# Modelling a minibinder against 4-hydroxy-tetrahydrodipicolinate synthase 1

The starting design is a helical minibinder of 71 residues, set against 4-hydroxy-tetrahydrodipicolinate synthase 1 from Streptomyces coelicolor. All structures and binding effects here come from computer prediction, not laboratory measurement.

Target: MTTDDDSAPFGRSLCAMVTPFTGSGALDLDGAQRLADRLVARGCDGLVLSGTTGESPTTTDAEKAALVTAVREAVGDRAALVAGVGTADTRHTVELALAAEKAGADGLLVVAPYYSRPPQDALEAHFREVADASGLPVMLYDIPGRTGTRIEPDTVVRLAAHPRIVAVKDCAYDLLGTQKVLSRTGLAYYAGCDEQILPLYAIGAAGYVSTVANVVPELFRAVLDAFDAGDTGRAALLQRRAVPLVESMMAAGLPGTVTAKALLGALGLPAGPVRAPLRSADRETTAGLLAAYGELAADAGQSQA

Starting binder: MSEADRRLLEAVRRNLDALKATHETIARLVGEADSPEKRKEVRRRMRRVLRGFRLPPEVREAALRWLESRS

Modelled complex:
Amino acid sequence: MTTDDDSAPFGRSLCAMVTPFTGSGALDLDGAQRLADRLVARGCDGLVLSGTTGESPTTTDAEKAALVTAVREAVGDRAALVAGVGTADTRHTVELALAAEKAGADGLLVVAPYYSRPPQDALEAHFREVADASGLPVMLYDIPGRTGTRIEPDTVVRLAAHPRIVAVKDCAYDLLGTQKVLSRTGLAYYAGCDEQILPLYAIGAAGYVSTVANVVPELFRAVLDAFDAGDTGRAALLQRRAVPLVESMMAAGLPGTVTAKALLGALGLPAGPVRAPLRSADRETTAGLLAAYGELAADAGQSQA
Amino acid sequence: MSEADRRLLEAVRRNLDALKATHETIARLVGEADSPEKRKEVRRRMRRVLRGFRLPPEVREAALRWLESRS
């Protein structure tokens, strides 16, 4: 068991894992197993499979189930596996949730329905139906910048009454809203945006789900460890030292899936291509990512000296 | 009924609901265990179930100790 914190149902340090594909674009289960094992060995308590970074919109139901089974085989009980099952369709989300449970997931990541923009009462009914169908604990996924639909704080508070709704992956950029929910519920909040990890942890979040962790799984683990040890100065320093890489990967105009796979490939790690409509990073972009990665590695060597 | 009494009754209800959900999930898992390999996997998943739901800490600790005492 990688964590003893009762308020962290999936551990503290989760990776939004990429889905490796072969050169021909097929699902690369051997690559996924090698990547998952590496991530866990280097500090991840949990892996989120088939989330945004895992290219959930362009993988089949069968591929999603196969990925859960293969990663479970590789990592055993060393990490929590949280399966991304959210779609814009309640019936389909329920089907994915049941398949993920059968495949060996420990929890479900359920993104708010995208595109259709349902009202809050319909959104609440959707999440309750998914939580009722599966036996697994649910992490709500609030990312209005991609879905067009906010899970409003009052809706989250009402959903917390459901015994299977235990956590939120927070990409809403609403610090006051997050604090309102934390003050009124026992939900575990996970920072879903790498730049918000320390700020949210400091106000009581349980941990994070990081895209940058695909490349540097130990980075934000070290931030949380320093904070928990009372070394808030080091926690802040480590969070700031990540800024060039976080900016290059997450804020320079390309999706984190694309930048994470570019870096993994450049480092000789399992990644493969992205699936359309995403397009792989070009050589110049990859070189810039490697430069930011190299600066972080140099800083880590200096600090640990 | 006082506001404090309402909060207590609601907290009790939430804990009972969480225990019921936990039991249902464990029952599903036990129903799947039809080989030695699956029984080992089920014990692992039971541990995750116990950590994944919002149980009272003392109940969770007791259940985890019980689970770990089995061989």

The binder's first helix lies along target P163, R164 and G135 and reaches E101. Its second helix presents arginines to the surface around target D77 and D106. The following loop rests against the target's P137 and the stretch from A160 to I165, and the third helix meets target D6. Each variant is compared with the working design, the best one so far.

## The acidic surface and the loop at the rim

With R28E, the binder is predicted to bind less strongly. In the first helix, R28 forms a salt bridge with target E101 and a hydrogen bond to the backbone of target A133. The variant has no reliable pose, but glutamate would presumably turn that attraction into repulsion.

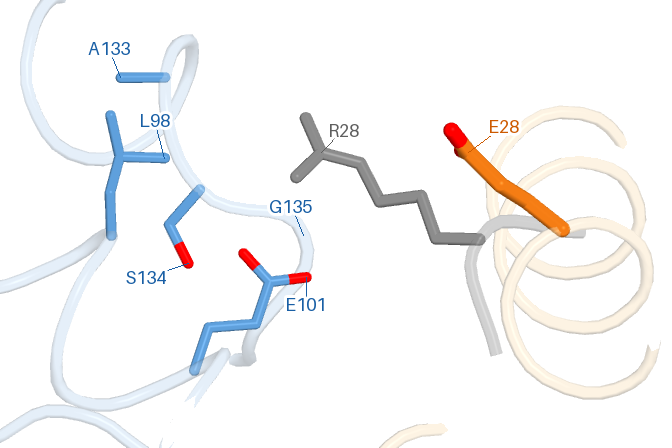
R28E laid onto the earlier pose near target E101 and A133, with the old side chain gray, the new one orange and target residues blue. Throughout, dashed lines are the polar contacts of just the one model drawn; some don't hold up in repeat predictions, and the text doesn't count them.

With R48M in place, the binder appears in the model to underperform the working design. From the second helix, R48 hydrogen-bonds to the backbone of target D77 and lies against A79, A80 and D106. Methionine keeps a long chain but has no charge or donor group, which may be why the placement becomes uncertain.

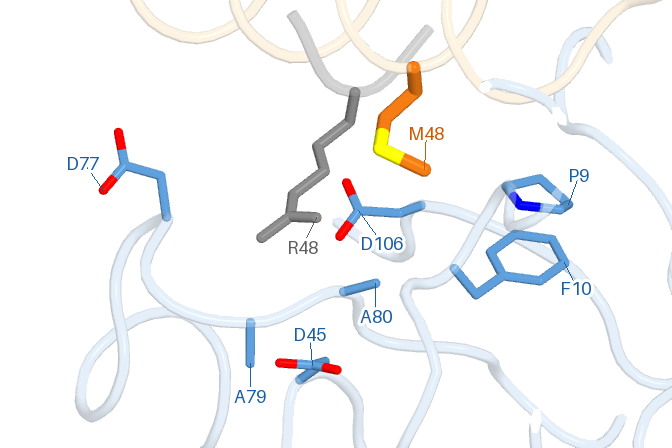
R48M with target D77, A79, A80 and D106.

The F53L variant is computed to perform about on par with the working design, so F53 stays. This loop residue rests on target P137, P163 and R164. Leucine's contacts cannot be assigned with confidence, though the tie suggests that an aromatic ring is not essential.

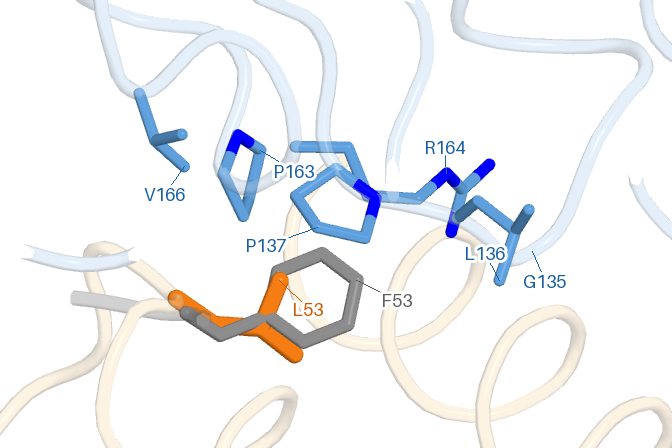
F53L beside target P137, P163 and R164.

Making the E41Q replacement is expected to weaken binding. E41, in the second helix, has no lasting contact with the target, and the variant yields no dependable pose. The contacts do not explain the loss.

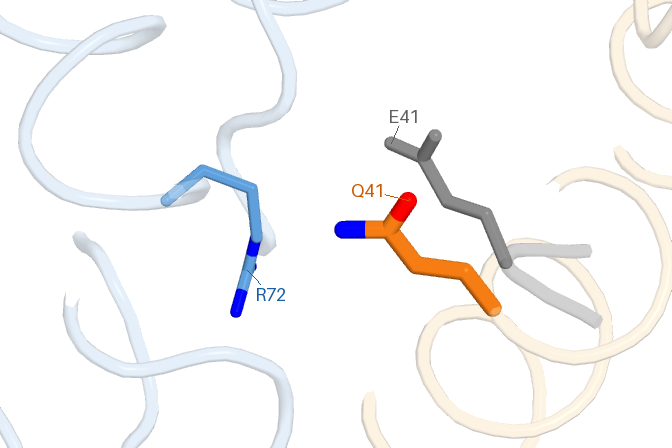
E41Q and target R72.

Carrying R60H, the binder is predicted to fall behind the working design. R60 extends from the third helix to form a salt bridge with target D6. Histidine is shorter and mostly neutral, so it probably cannot keep that pairing, although its position is unresolved.

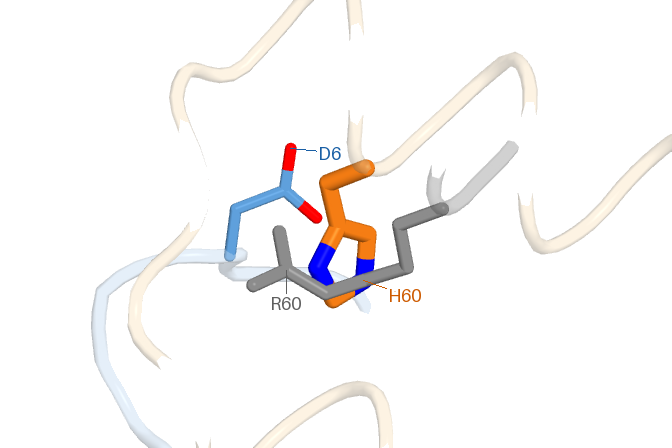
R60H laid onto the earlier pose beside target D6.

The R45K variant fares worse than the working design in the model. R45, in the second helix, donates a hydrogen bond to the backbone of target E101. No trustworthy pose emerges with lysine. Since the charge is retained, arginine's reach or its broad set of donors may be what matters.

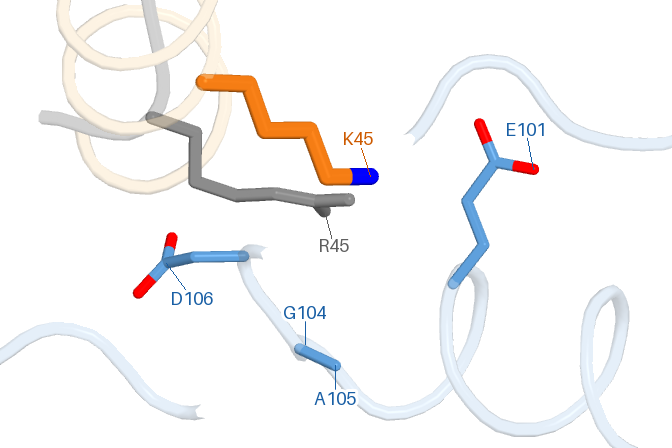
R45K with target E101, G104, A105 and D106.

## Around target P9 and P137

With G52A, the binder is expected to bind more strongly, and this becomes the working design. G52, at the end of the second helix, only grazes target P9, P137 and V166, whereas alanine sits against both prolines. Its methyl group plausibly fills a small gap, and alanine also suits a helix better than glycine. The pose shifts: binder D17 and A21 lose their packing on target P163, A21 also eases away from R164, and binder A18 settles onto P163.

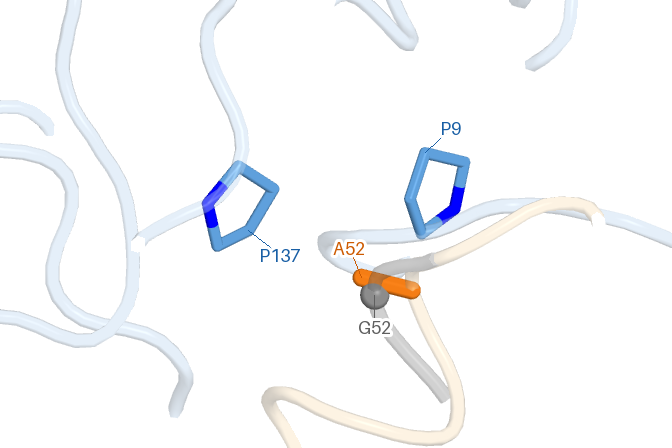
G52A next to target P9 and P137.

Adding F53M gives a binder predicted to outbind the working design, and it is carried forward. F53 by now contacts target L136, P137 and R164, while methionine keeps only R164. However, binder R54 gains a backbone-to-backbone hydrogen bond with target P163 and packing on V166. A flexible side chain may let the loop seat better; the earlier leucine, tried before G52A, gave no such gain.

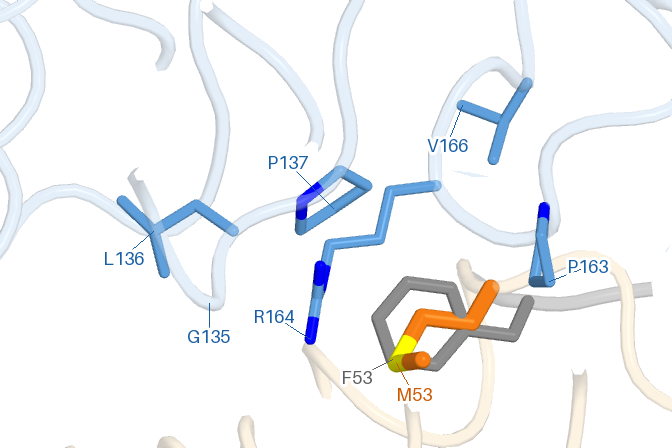
F53M among target L136, P137, P163 and R164.

## The periphery and the backbone contacts

The E32D variant is computed to perform far worse than the working design. E32 lies in the loop after the first helix and holds no consistent target contact. The shorter acid leaves the complex without a reliable pose, for reasons the contacts do not reveal.

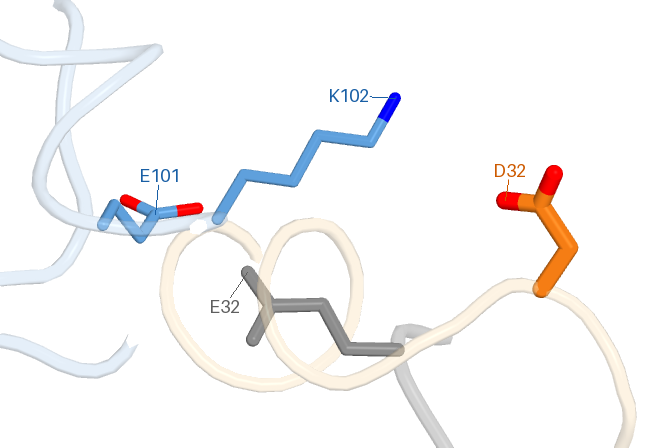
E32D laid onto the earlier pose, with target E101 and K102.

With R51Y, predicted binding is much weaker. R51, in the second helix, only brushes target D6, and tyrosine cannot be placed with confidence. Losing a positive charge near the target's acidic N-terminus could contribute, but so faint a contact hardly accounts for the drop.

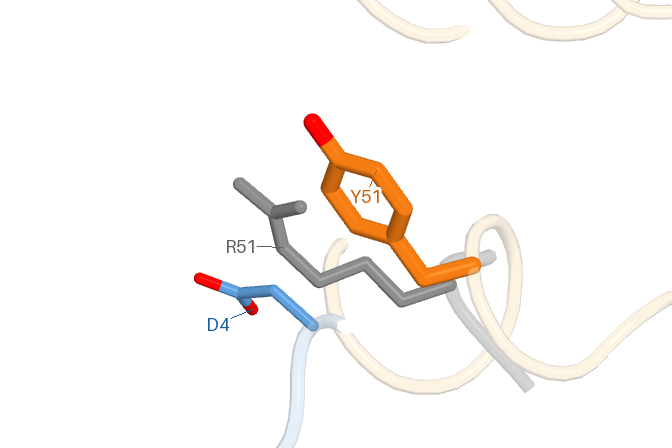
R51Y and target D4.

With R54H in place, the modelled binder falls far short of the working design. From the loop, R54 hydrogen-bonds to the backbone of target A160, pairs main chain to main chain with P163, and lies on V166 and G186. The variant's pose is uncertain. Histidine could in principle keep the main-chain bond, so the likelier loss is arginine's long reach to backbone oxygens.

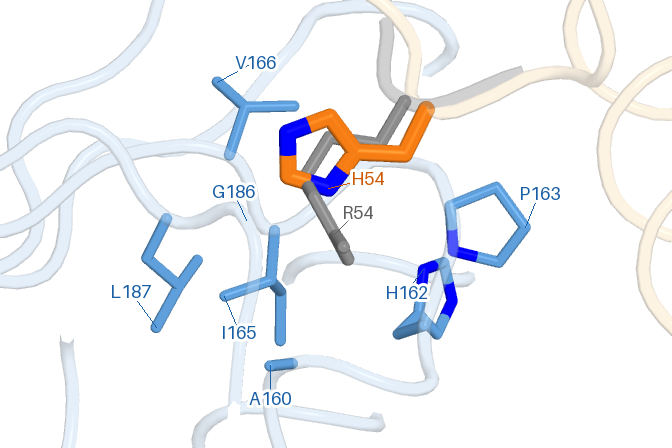
R54H with target A160, P163, V166 and G186.

The R48A variant is predicted to do far worse than the working design. R48 now forms a salt bridge with target D106, alongside its hydrogen bond to the D77 backbone and packing on A80. Alanine can supply neither polar interaction and is probably too short for the packing; no clear pose remains.

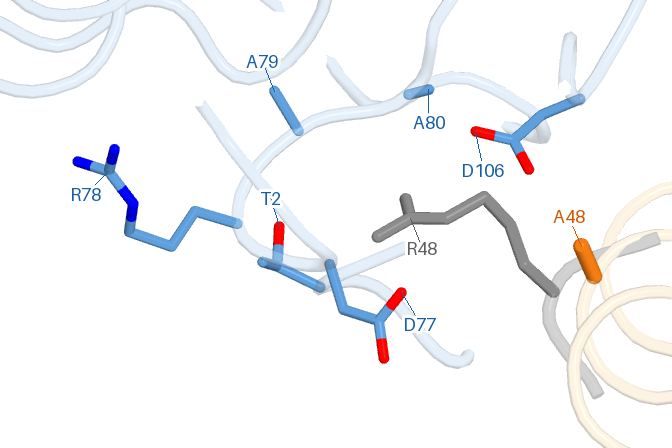
R48A near target D77, A80 and D106.

## From target E101 to D77

With T25R, the binder is expected to bind far more strongly, and the working design takes on this replacement. In the first helix, T25 hydrogen-bonds to target R164 and the backbone of G135. Arginine instead forms a salt bridge with target E101 and lies along S134, while binder R28 gives up its own bridge to E101.

The pose shifts, bringing binder N15 onto target P163, T22 onto G135 and L29 onto K102. Binder R45 loses a hydrogen bond to the backbone of target A105 but also escapes the like charge of R72. Because one salt bridge replaces another, the gain may come largely from this reseating.

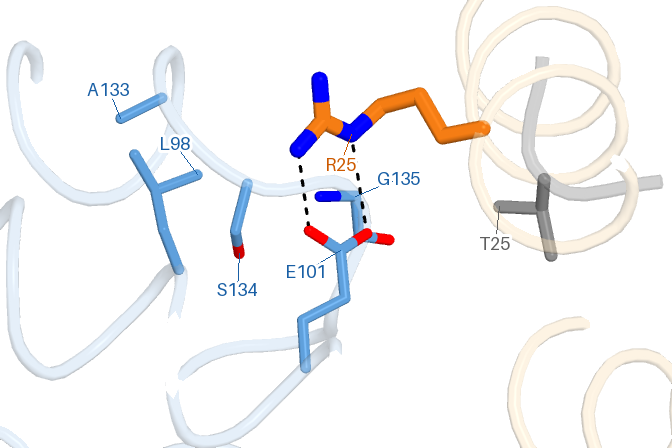
T25R, with the old binder laid onto the new pose, near target E101, S134 and G135.

Carrying R48K, the binder is computed to trail the working design by a wide margin. In this pose R48 hydrogen-bonds to the backbones of both target D77 and A79 and packs against A80 and D106. Lysine gives no dependable placement. With methionine, alanine and lysine all losing, the site seems to need arginine's flat, multi-donor guanidinium group, beyond length or charge alone.

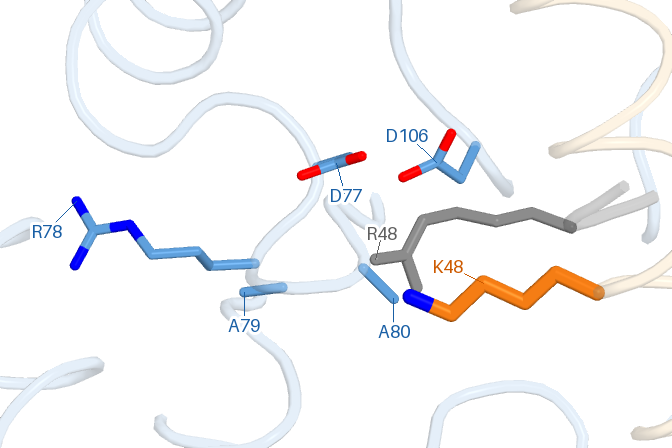
R48K laid onto the earlier pose beside target D77, A79, A80 and D106.

## Along target P163, R164 and P137

The N15G variant performs better in the prediction and becomes the working design. N15, in the first helix, rests on target P163, which glycine hardly touches. Meanwhile binder A18 gains packing on target R164, and binder R54 on L187. Removing the side chain may allow a closer fit, enough to offset glycine's usual cost in a helix.

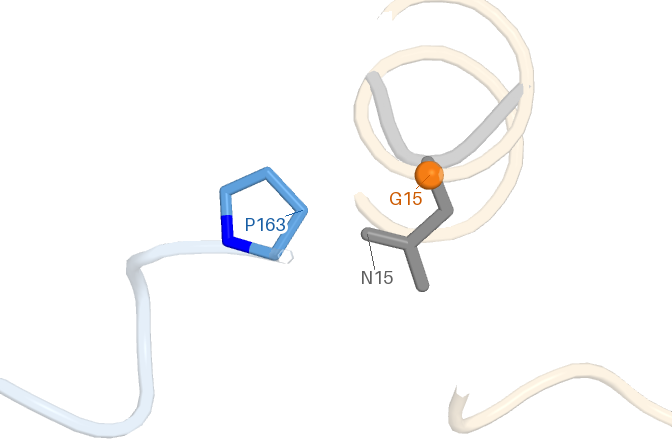
N15G beside target P163.

With A52L, the binder is expected to bind much less strongly. A52 fits against target P9 and P137, and with leucine the model finds no convincing pose. Taken with the gain from glycine to alanine, this suggests room for a methyl group but not for a large branched side chain.

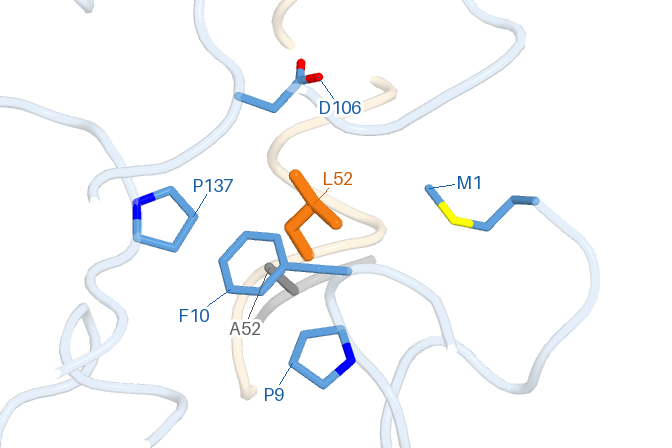
A52L with target P9 and P137.

With A21L in place, the binder is predicted to lag far behind the working design. Alanine and leucine alike make only glancing contact with target R164 from the first helix. Elsewhere, salt bridges form from binder R48, R51 and R60 to target D106, D4 and D6, respectively. But binder A18 and T22 lose their contacts with target R164, and binder R44 its packing on R72. The extra bulk may unseat the first helix, a cost the new bridges apparently do not repay.

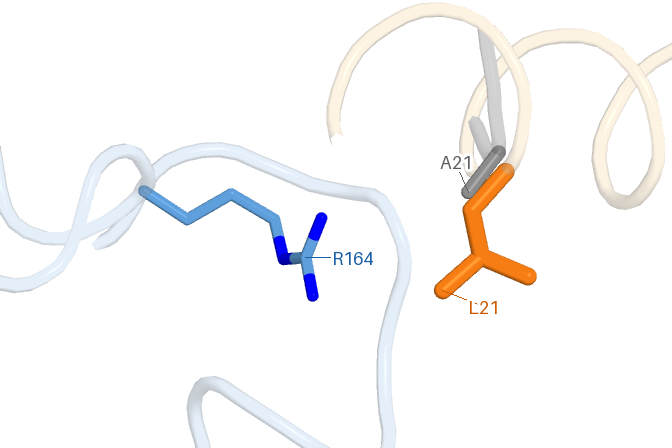
A21L next to target R164.

## What this target wants from a binder

The best design combines G52A, F53M, T25R and N15G. It is predicted to bind far better than the starting design, and its interface is modelled with confidence.

Final binder: MSEADRRLLEAVRRGLDALKATHERIARLVGEADSPEKRKEVRRRMRRVLRAMRLPPEVREAALRWLESRS

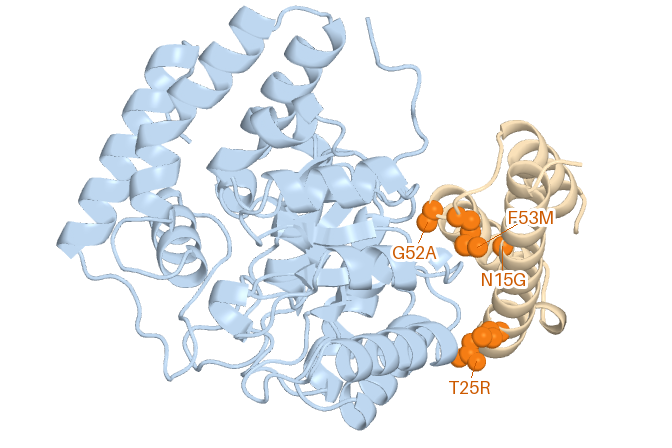
The whole final complex, with the target pale blue, the binder pale orange and side chains that differ from the start as orange spheres.

The predictions favor arginine where the target offers acids and exposed backbone oxygens. Binder R25 pairs with target E101, and R45 bonds to that residue's backbone. R48 engages target D77 and packs on D106, while R54 reaches the backbones of A160, H162 and I165. Binder R44 also pairs with target D77, though it was never varied.

Near the target's prolines, the predictions favor small or flexible residues: glycine at binder position 15, alanine at 52 and methionine at 53. Keeping alanine at 21 appears to preserve the contacts of binder A18 and T22 with target R164.

The modelled results argue against leucine at 21 or 52, an acid at 28, lysine at 45 or 48, neutral side chains at 48, and histidine at 54 or 60. They also favor leaving binder E32, E41 and R51 alone, since a residue with little visible contact is not necessarily free to change.